# Antibody Fv substitutions against a Bacillus DUF1878 domain-containing protein

Target, the DUF1878 domain-containing protein: MENMELEDRLALIEFRQQLLFENTEFSRFLFETKVTKEQLDRIFDLMDALSEEIREEKLITHSSYEQQIYEIVPAKRGNYHFAESISRILHEGRRWPEVFEHVYGSMEKFKSYLNKK

Starting Fv, with heavy (HC) and light (LC) chains each numbered sequentially: VH: EVQLVESGGGLVQPGGSLRLSCAASGYGYFDRNLNWVRQAPGKGLEWVGWIKIGTGETTYAADFKRRFTFSLDTSKSTAYLQMNSLRAEDTAVYYCAKDFITLDLENSFKMVWGQGTLVTVSS VL: DIQMTQSPSSLSASVGDRVTITCSASQDIGQYLNWYQQKPGKAPKVLIYFADDLQSGVPSRFSGSGSGTDFTLTISSLQPEDFATYYCQQIYTPPRTFGQGTKVEIK

Predicted structure:
């Protein structure tokens, strides 16, 4: 029990050290917003699920997407910029690009960004 | 470094069963899918299906759906392919391949393959 | 199921030649396509993930391009070690189907 708790704490420290070492927009975002490795793994699972729903032509609203992010990272509940940034940064990395395009692609504030693609 | 080693291949009679193992070692940040792919002698690659490592959800190509079952033993870092009702056309080298994600700036998505294990279905 | 068609089925080329292999999908798959190299008796090796992302350790003479339905693998200057069979695979939706393969032979 105590050894498992220590190992969990060491894993968290190692993850945050890796984020600092990578020093990318994504890794800095994750570090600054205090996203854990477990939360990020669940976010990736969500991206897979959303991508499948999009391929099935289901509608995903930005509020529905944002609420699912808040369930993964409760400390960010109501922070829609956090949810937007996750999908946008992944889109810039060309990973799950359909999620940001589907959820936010019709919003006026993102049209200039998407047209530059 | 992530490595995969398949085992459990061999000679089996038609109608028989065989269980393949795919043992994973090494460090990966975010495991995604553990795929099974096969290659009949002199033929191309054929996707058999996958198991999602985080959820255990399985998907099979249609030809295998009723005869093949994937499972995970996370305590042993090992995936299994249970093959039942084997036919001569199931003779192939069976590979496991793992998708995973890293935080590397240049390559966030990675895939590694095992070396394969031969299954021969013959009378 | 999404059908993947590779062209050509085989080719012969000299060391130093530029080699181009194409892969066509039966529907729009975005950039959800991988390229693999397989040498005789060996497991496939990922060359390119997601249409144009070159994997670590893969020589820079390999490149990928394309989006939607048409994709290309290019070897800018063929080397003797590039004798192999090359496969594309769509990774857009299961089943993750492969092209039939392209065998590259050195003259």
């Amino acid at each position: 029990m105590e050894n498992m708790e220590l190992e969990d704490r060491l894993a968290l420290i190692e993850f945050r050290q890796q984020l600092l070492f990578e020093n990318t927009e994504f890794s800095r975002f994750l570090f600054e917003t205090k996203v854990t490795k477990e939360q990020l793994d669940r976010i990736f699972d969500l991206m897979d699920a959303l991508s499948e729903e999009i391929r099935e032509e289901k509608l995903i609203t930005h509020s529905s997407y944002e609420q699912q992010i808040y369930e993964i990272v409760p400390a960010k509940r109501g922070n829609y910029h956090f949810a937007e940034s996750i999908s946008r940064i992944l889109h810039e990395g060309r990973r799950w690009p359909e999620v940001f395009e589907h959820v936010y692609g019709s919003m006026e504030k993102f049209k200039s960004y998407l047209n530059k693609k | 470094e992530v490595q995969l080693v398949e085992s459990g291949g061999g000679l089996v009679q038609p109608g028989g069963s065989l269980r393949l193992s795919c043992a994973a070692s090494g460090y990966g940040y975010f495991d995604r899918n553990l795929n099974w792919v096969r290659q009949a002698p002199g033929k191309g690659l054929e996707w058999v299906g996958w198991i999602k490592i985080g959820t255990g959800e399985t998907t099979y190509a249609a030809d295998f759906k009723r005869r093949f079952t994937f499972s995970l033993d996370t305590s042993k870092s090992t995936a299994y392919l249970q093959m039942n009702s084997l036919r001569a056309e199931d003779t192939a080298v069976y590979y496991c391949a793992k998708d995973f994600i890293t935080l590397d700036l240049e390559n966030s998505f990675k895939m590694v393959w095992g070396q394969g294990t031969l299954v021969t279905v013959s009378s | 199921d999404i059908q993947m068609t590779q062209s050509p089925s085989s080719l012969s080329a000299s060391v130093g030649d530029r080699v181009t292999i194409t892969c066509s999908a039966s529907q729009d798959i975005g950039q959800y396509l991988n390229w693999y190299q397989q040498k005789p008796g060996k497991a496939p090796k990922v060359l390119i993930y997601f249409a144009d992302d070159l994997q670590s350790g893969v020589p820079s003479r390999f490149s990928g391009s394309g989006s939607g339905t048409d994709f290309t693998l290019t070897i800018s200057s063929l080397q003797p070690e590039d004798f192999a069979t090359y496969y594309c695979q769509q990774i857009y939706t299961p089943p993750r189907t492969f092209g039939q393969g392209t065998k590259v032979e050195i003259k």

All structures and outcomes here come from computed comparisons of modelled interfaces, not from measurements.

## 1. HC Asn107 to Leu, HC Phe109 to Pro

In CDR-H3, HC Asn107 has no stable target contact, while HC Phe109 rests against target Arg95 and Trp96. The candidate is predicted to bind better, and both substitutions enter the baseline.

HC Leu107 also lacks a stable contact, and HC Pro109 keeps only Arg95. Nearby, HC Asp104 gains target Thr24 and HC Leu105 gains target Ile89. Proline restricts the backbone, so a reshaped loop may explain the gain, though neither substitution is isolated.

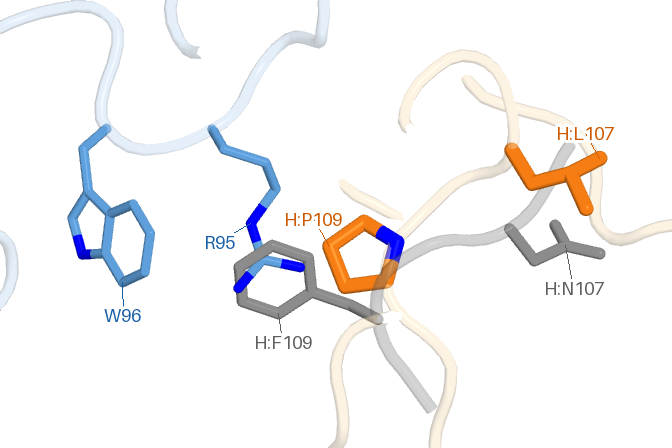
HC Phe109 to Pro and HC Asn107 to Leu near target Arg95 and Trp96, with old side chains gray, new ones orange and target residues blue. Only one of the repeated predictions is pictured each time, with dashes for its possible hydrogen bonds; some don't hold up in repeat predictions, and the text doesn't count them.

## 2. HC Leu103 to Phe, LC Gln55 to Glu

HC Leu103 lies against target Phe15, Gln18, Leu19 and Glu22 and makes a backbone hydrogen bond to Thr24. LC Gln55 has no stable contact. The pair is predicted to bind worse and is dropped.

HC Phe103 reaches target Leu30, but the Thr24 bond disappears, as do the contacts just gained by HC Asp104 and Leu105. LC Glu55 stays unengaged. The ring may displace the loop, or the added charge may act indirectly.

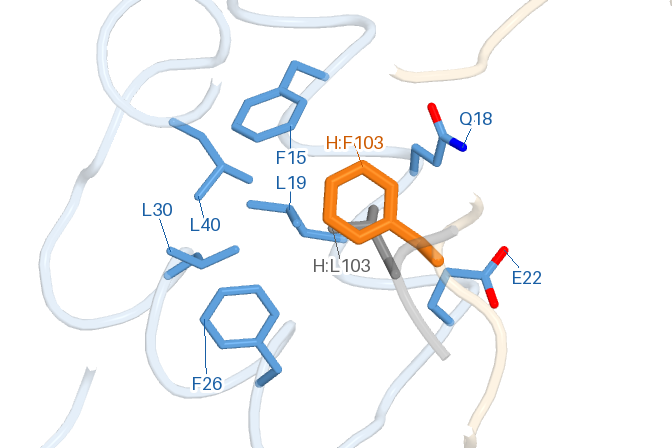
HC Leu103 to Phe among target Phe15, Gln18, Leu19, Glu22 and Leu30.

## 3. HC Ser108 to Pro, LC Gln31 to Glu

HC Ser108 has no lasting contact in the baseline, and LC Gln31 hydrogen-bonds to target Arg94. This candidate is predicted to bind better and becomes the baseline.

LC Glu31 turns the hydrogen bond into a salt bridge, while HC Pro108 only grazes target Arg95. Charge pairing, a stiffer CDR-H3 or both could be responsible.

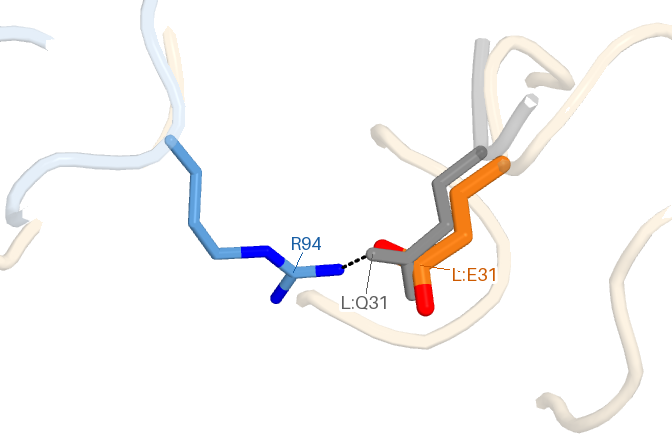
LC Gln31 to Glu beside target Arg94.

## 4. HC Tyr29 to Ser, HC Ile101 to Tyr, HC Pro108 to Glu

HC Tyr29 touches target Gln18 and bonds through its backbone to Lys37. HC Ile101 sits against target Phe44 and Trp96, and HC Pro108 brushes Arg95. Predicted binding is worse, so the baseline stays.

HC Ser29 keeps only the backbone bond, HC Tyr101 trades Phe44 for Arg95, and HC Glu108 forms no salt bridge. Lost packing and a looser loop are both plausible costs.

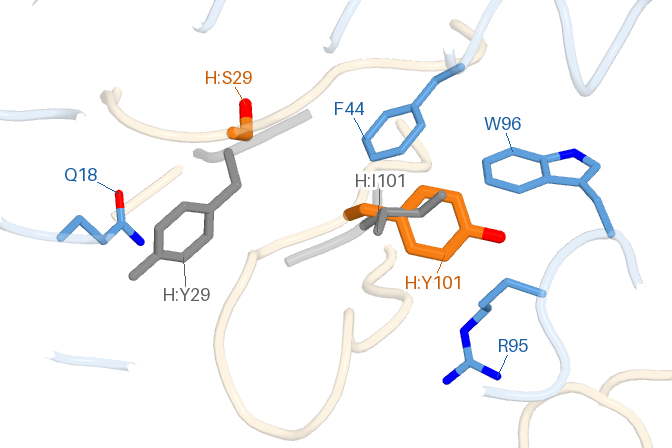
HC Ile101 to Tyr and HC Tyr29 to Ser with target Gln18, Phe44, Arg95 and Trp96.

## 5. HC Phe30 to Gly, HC Leu103 to Phe, LC Gln55 to Glu

HC Phe30 nestles among target Phe15, Lys37, Leu40, Asp41 and Phe44. HC Leu103 covers target Phe15, Gln18, Leu19 and Glu22, and LC Gln55 is unengaged. The combination is predicted to bind far worse and is discarded.

HC Gly30 only skims the surface, HC Phe103 spreads toward target Leu40, and LC Glu55 remains free. HC Tyr29 and Arg32 lose hydrogen bonds to the target. Removing the ring probably unsettles CDR-H1 here, compounding a pair already unfavorable in candidate 2.

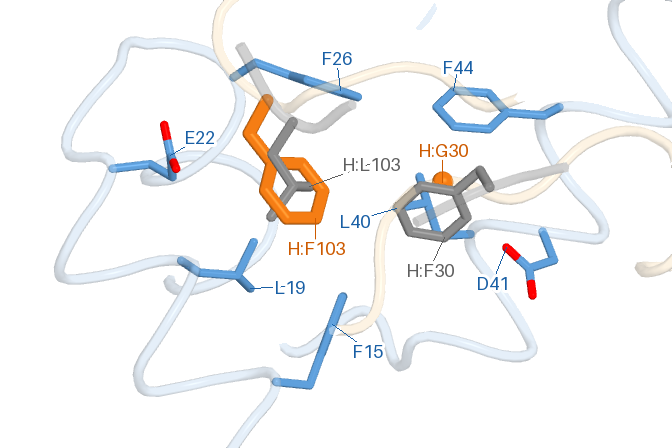
HC Leu103 to Phe and HC Phe30 to Gly around target Phe15, Leu19, Leu40 and Phe44.

## 6. HC Asp31 to Ile, HC Arg32 to Lys

HC Asp31 makes no stable contact. HC Arg32 forms salt bridges with target Asp41, Asp45 and Asp48, lies against Phe44 and bonds to its backbone. The candidate is predicted to bind worse and is set aside.

HC Lys32 retains only the Asp45 bridge and Phe44 packing, and HC Ile31 finds no partner. Lysine probably cannot span this acidic patch as arginine's broad guanidinium group does.

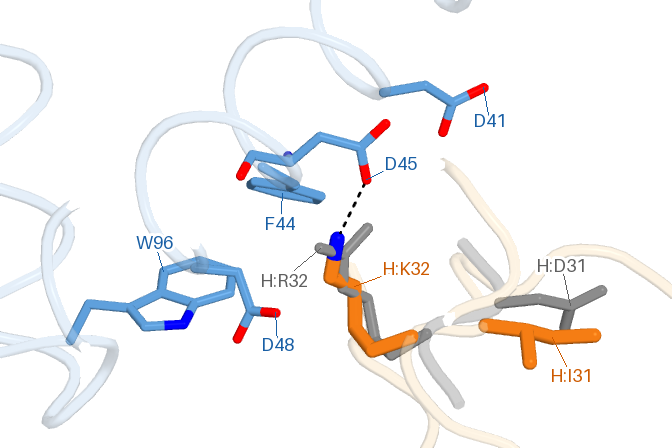
HC Arg32 to Lys and HC Asp31 to Ile facing target Asp41, Phe44, Asp45 and Asp48.

## 7. HC Tyr29 to Phe, HC Gly54 to Asp, HC Ile101 to Tyr

HC Tyr29 meets target Gln18 and Lys37, HC Gly54 grazes target Asp45, and HC Ile101 contacts target Phe44 and Trp96. Together the substitutions are predicted to bind worse, and none is kept.

Both new rings add contacts, HC Phe29 with target Phe15 and HC Tyr101 with target Arg95. HC Asp54, however, sits close to target Asp41 and Asp45, making repulsion a likely contributor.

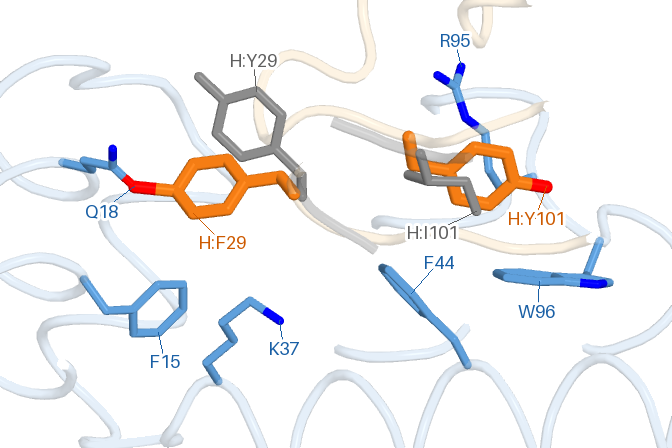
HC Tyr29 to Phe and HC Ile101 to Tyr with target Phe15, Gln18, Lys37, Phe44, Arg95 and Trp96.

## 8. HC Gly54 to His, HC Leu103 to Phe

HC Gly54 lightly touches target Asp45, and HC Leu103 lies along target Phe15, Gln18, Leu19 and Glu22. Predicted binding is about the same, and the baseline is retained.

HC His54 leans on target Asp41 and hydrogen-bonds to Asp45. HC Phe103 keeps leucine's partners and adds a backbone bond to target Thr24, while HC Leu105 loses target Gly93. The substitutions may be neutral or may cancel.

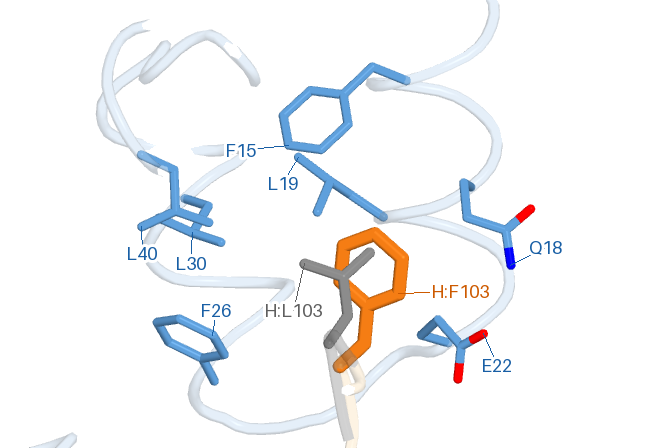
HC Leu103 to Phe beside target Phe15, Gln18, Leu19 and Glu22.

## 9. HC Phe30 to Gly, HC Lys52 to Arg, HC Gly54 to His

HC Phe30 contacts target Phe15, Lys37, Leu40, Asp41 and Phe44. HC Lys52 has no stable partner in this baseline, and HC Gly54 skims target Asp45. The candidate is predicted to bind better, and all three substitutions carry forward.

HC Arg52 forms salt bridges with target Asp48 and Glu52, and HC His54 rests on target Asp41. HC Gly30 gives up nearly all the ring's contacts, but HC Tyr29 now covers target Phe15 and Lys37. The new CDR-H2 contacts plausibly outweigh the loss. Given candidate 5, glycine's effect may depend on its neighbors.

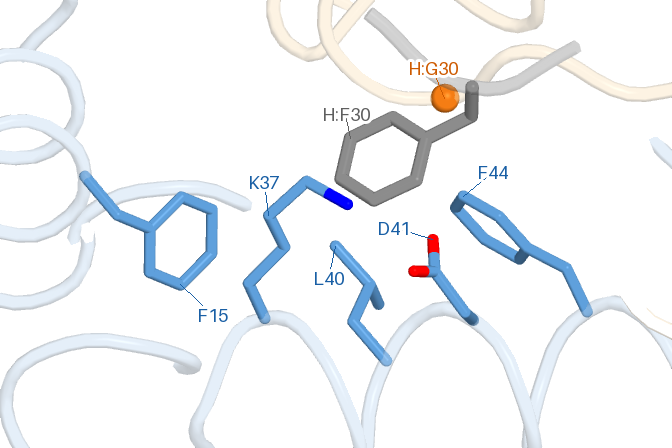
HC Phe30 to Gly against target Phe15, Lys37, Leu40, Asp41 and Phe44.

## 10. HC Glu106 to Arg, LC Glu31 to Gln

HC Glu106 has no stable contact, and LC Glu31 forms a salt bridge with target Arg94. Predicted binding is essentially unchanged, so neither substitution is adopted.

LC Gln31 returns to a hydrogen bond, LC Phe50 regains target Pro97, and HC Arg106 brushes target Thr24. The salt bridge seems dispensable here, although compensation could hide its value.

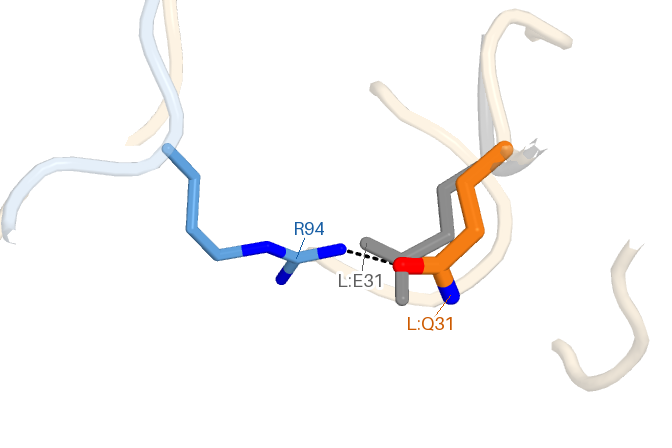
LC Glu31 to Gln beside target Arg94.

## 11. HC Tyr29 to Phe, HC Leu34 to Met

HC Tyr29 lies against target Phe15, Gln18 and Lys37, while HC Leu34 has no stable contact. This pair is predicted to bind worse, leaving the baseline in place.

HC Phe29 loses Phe15, and HC Ile101 loses target Arg95. Removing the hydroxyl may shift the ring, though HC Met34, also unengaged, could alter the loop's support.

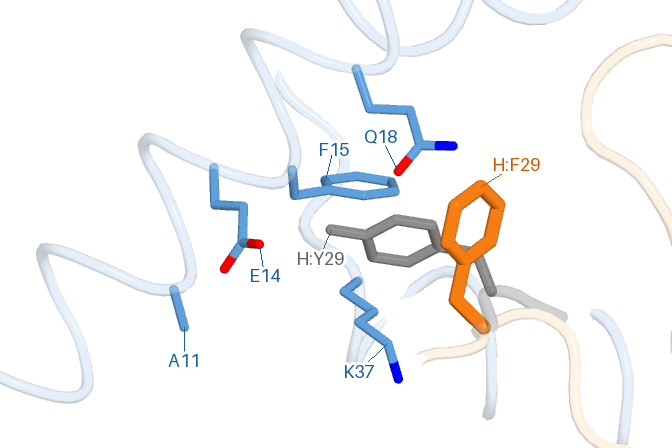
HC Tyr29 to Phe near target Phe15, Gln18 and Lys37.

## 12. HC Arg52 to Tyr, HC Leu105 to Asn, LC Tyr32 to Gln

HC Arg52 pairs with target Asp48 and Glu52. HC Leu105 sits among target Phe26, Ile89, Leu90, Gly93 and Arg95. LC Tyr32 hydrogen-bonds to target Arg55 and Glu98. The candidate is predicted to bind far worse and is not kept.

No reliable binding arrangement emerges, so new contacts cannot be assigned. Losing a charge, a hydrophobic anchor and an aromatic hydrogen-bonding group together probably removes too much, but their shares are unknown.

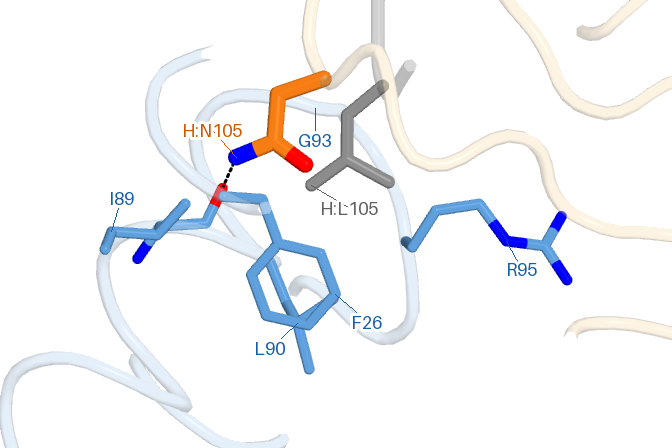
HC Leu105 to Asn with target Phe26, Ile89, Leu90, Gly93 and Arg95.

## 13. HC Tyr29 to Ile, LC Tyr32 to Trp

HC Tyr29 touches target Phe15, Gln18 and Lys37, and LC Tyr32 bonds to target Arg55 and Glu98. The result is predicted to bind worse, and both tyrosines stay.

HC Ile29 no longer reaches Gln18. LC Trp32 lies against target Arg55 and Pro97 without either hydrogen bond, suggesting that bulk does not replace a well-placed hydroxyl.

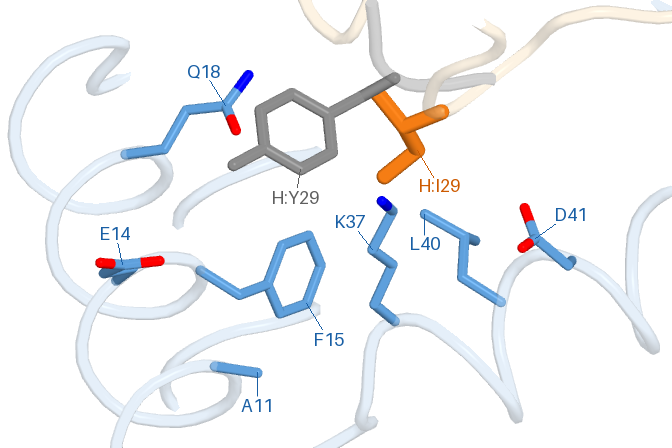
HC Tyr29 to Ile near target Phe15, Gln18 and Lys37.

## 14. HC Tyr29 to Phe, LC Gln55 to Glu

HC Tyr29 rests on target Phe15, Gln18 and Lys37, and LC Gln55 has no stable partner. The candidate is predicted to bind worse, and the baseline holds.

HC Phe29 keeps those contacts and adds target Leu40, while LC Glu55 stays unengaged. The contacts do not explain the decline.

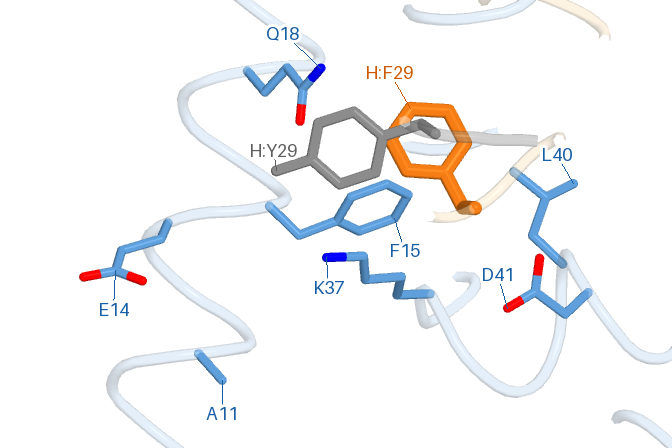
HC Tyr29 to Phe among target Phe15, Gln18, Lys37 and Leu40.

## The resulting design

Candidate 9 is the best overall and is predicted to bind far better than the start, with a confidently modelled interface. It carries HC Gly30, Arg52, His54, Leu107, Pro108 and Pro109, plus LC Glu31.

Final sequence: VH: EVQLVESGGGLVQPGGSLRLSCAASGYGYGDRNLNWVRQAPGKGLEWVGWIRIHTGETTYAADFKRRFTFSLDTSKSTAYLQMNSLRAEDTAVYYCAKDFITLDLELPPKMVWGQGTLVTVSS VL: DIQMTQSPSSLSASVGDRVTITCSASQDIGEYLNWYQQKPGKAPKVLIYFADDLQSGVPSRFSGSGSGTDFTLTISSLQPEDFATYYCQQIYTPPRTFGQGTKVEIK

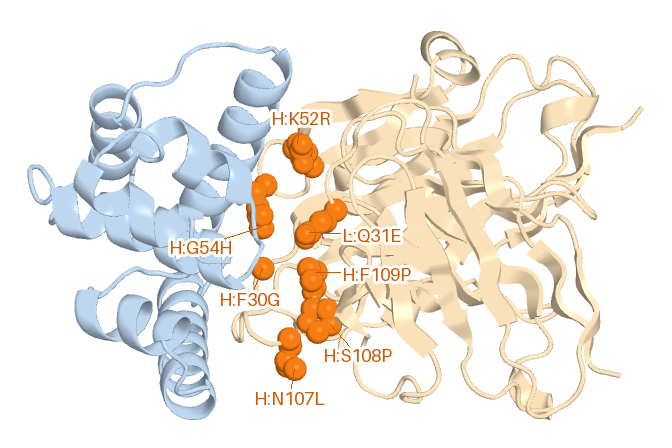
The whole final complex, with the target pale blue, the binder pale orange and side chains that differ from the start as orange spheres.

## What this target wants

The predictions favor arginines at HC 32 and 52, facing the acidic helix that carries target Asp45, Asp48 and Glu52. Histidine is accommodated at HC 54, whereas aspartate there risks repulsion.

In CDR-H3, they favor aliphatic side chains: HC Leu105 at the hydrophobic patch of target Phe26, Ile89 and Leu90, and HC Ile101 against target Phe44 and Trp96. Prolines at HC 108 and 109 accompany gains, possibly by shaping the loop around target Arg95.

Tyrosine is favored at HC 29, against target Phe15, Gln18 and Lys37, and at LC 32, bonding to target Arg55 and Glu98. Target Arg94 pairs with LC Asp52 and Glu31, though glutamine appears adequate at LC 31.

The predictions discourage replacing either tyrosine, or introducing lysine at HC 32, tyrosine at HC 101 or glutamate at LC 55. Phenylalanine at HC 103 never accompanies a gain. Every candidate combines substitutions, so these individual preferences remain inferences.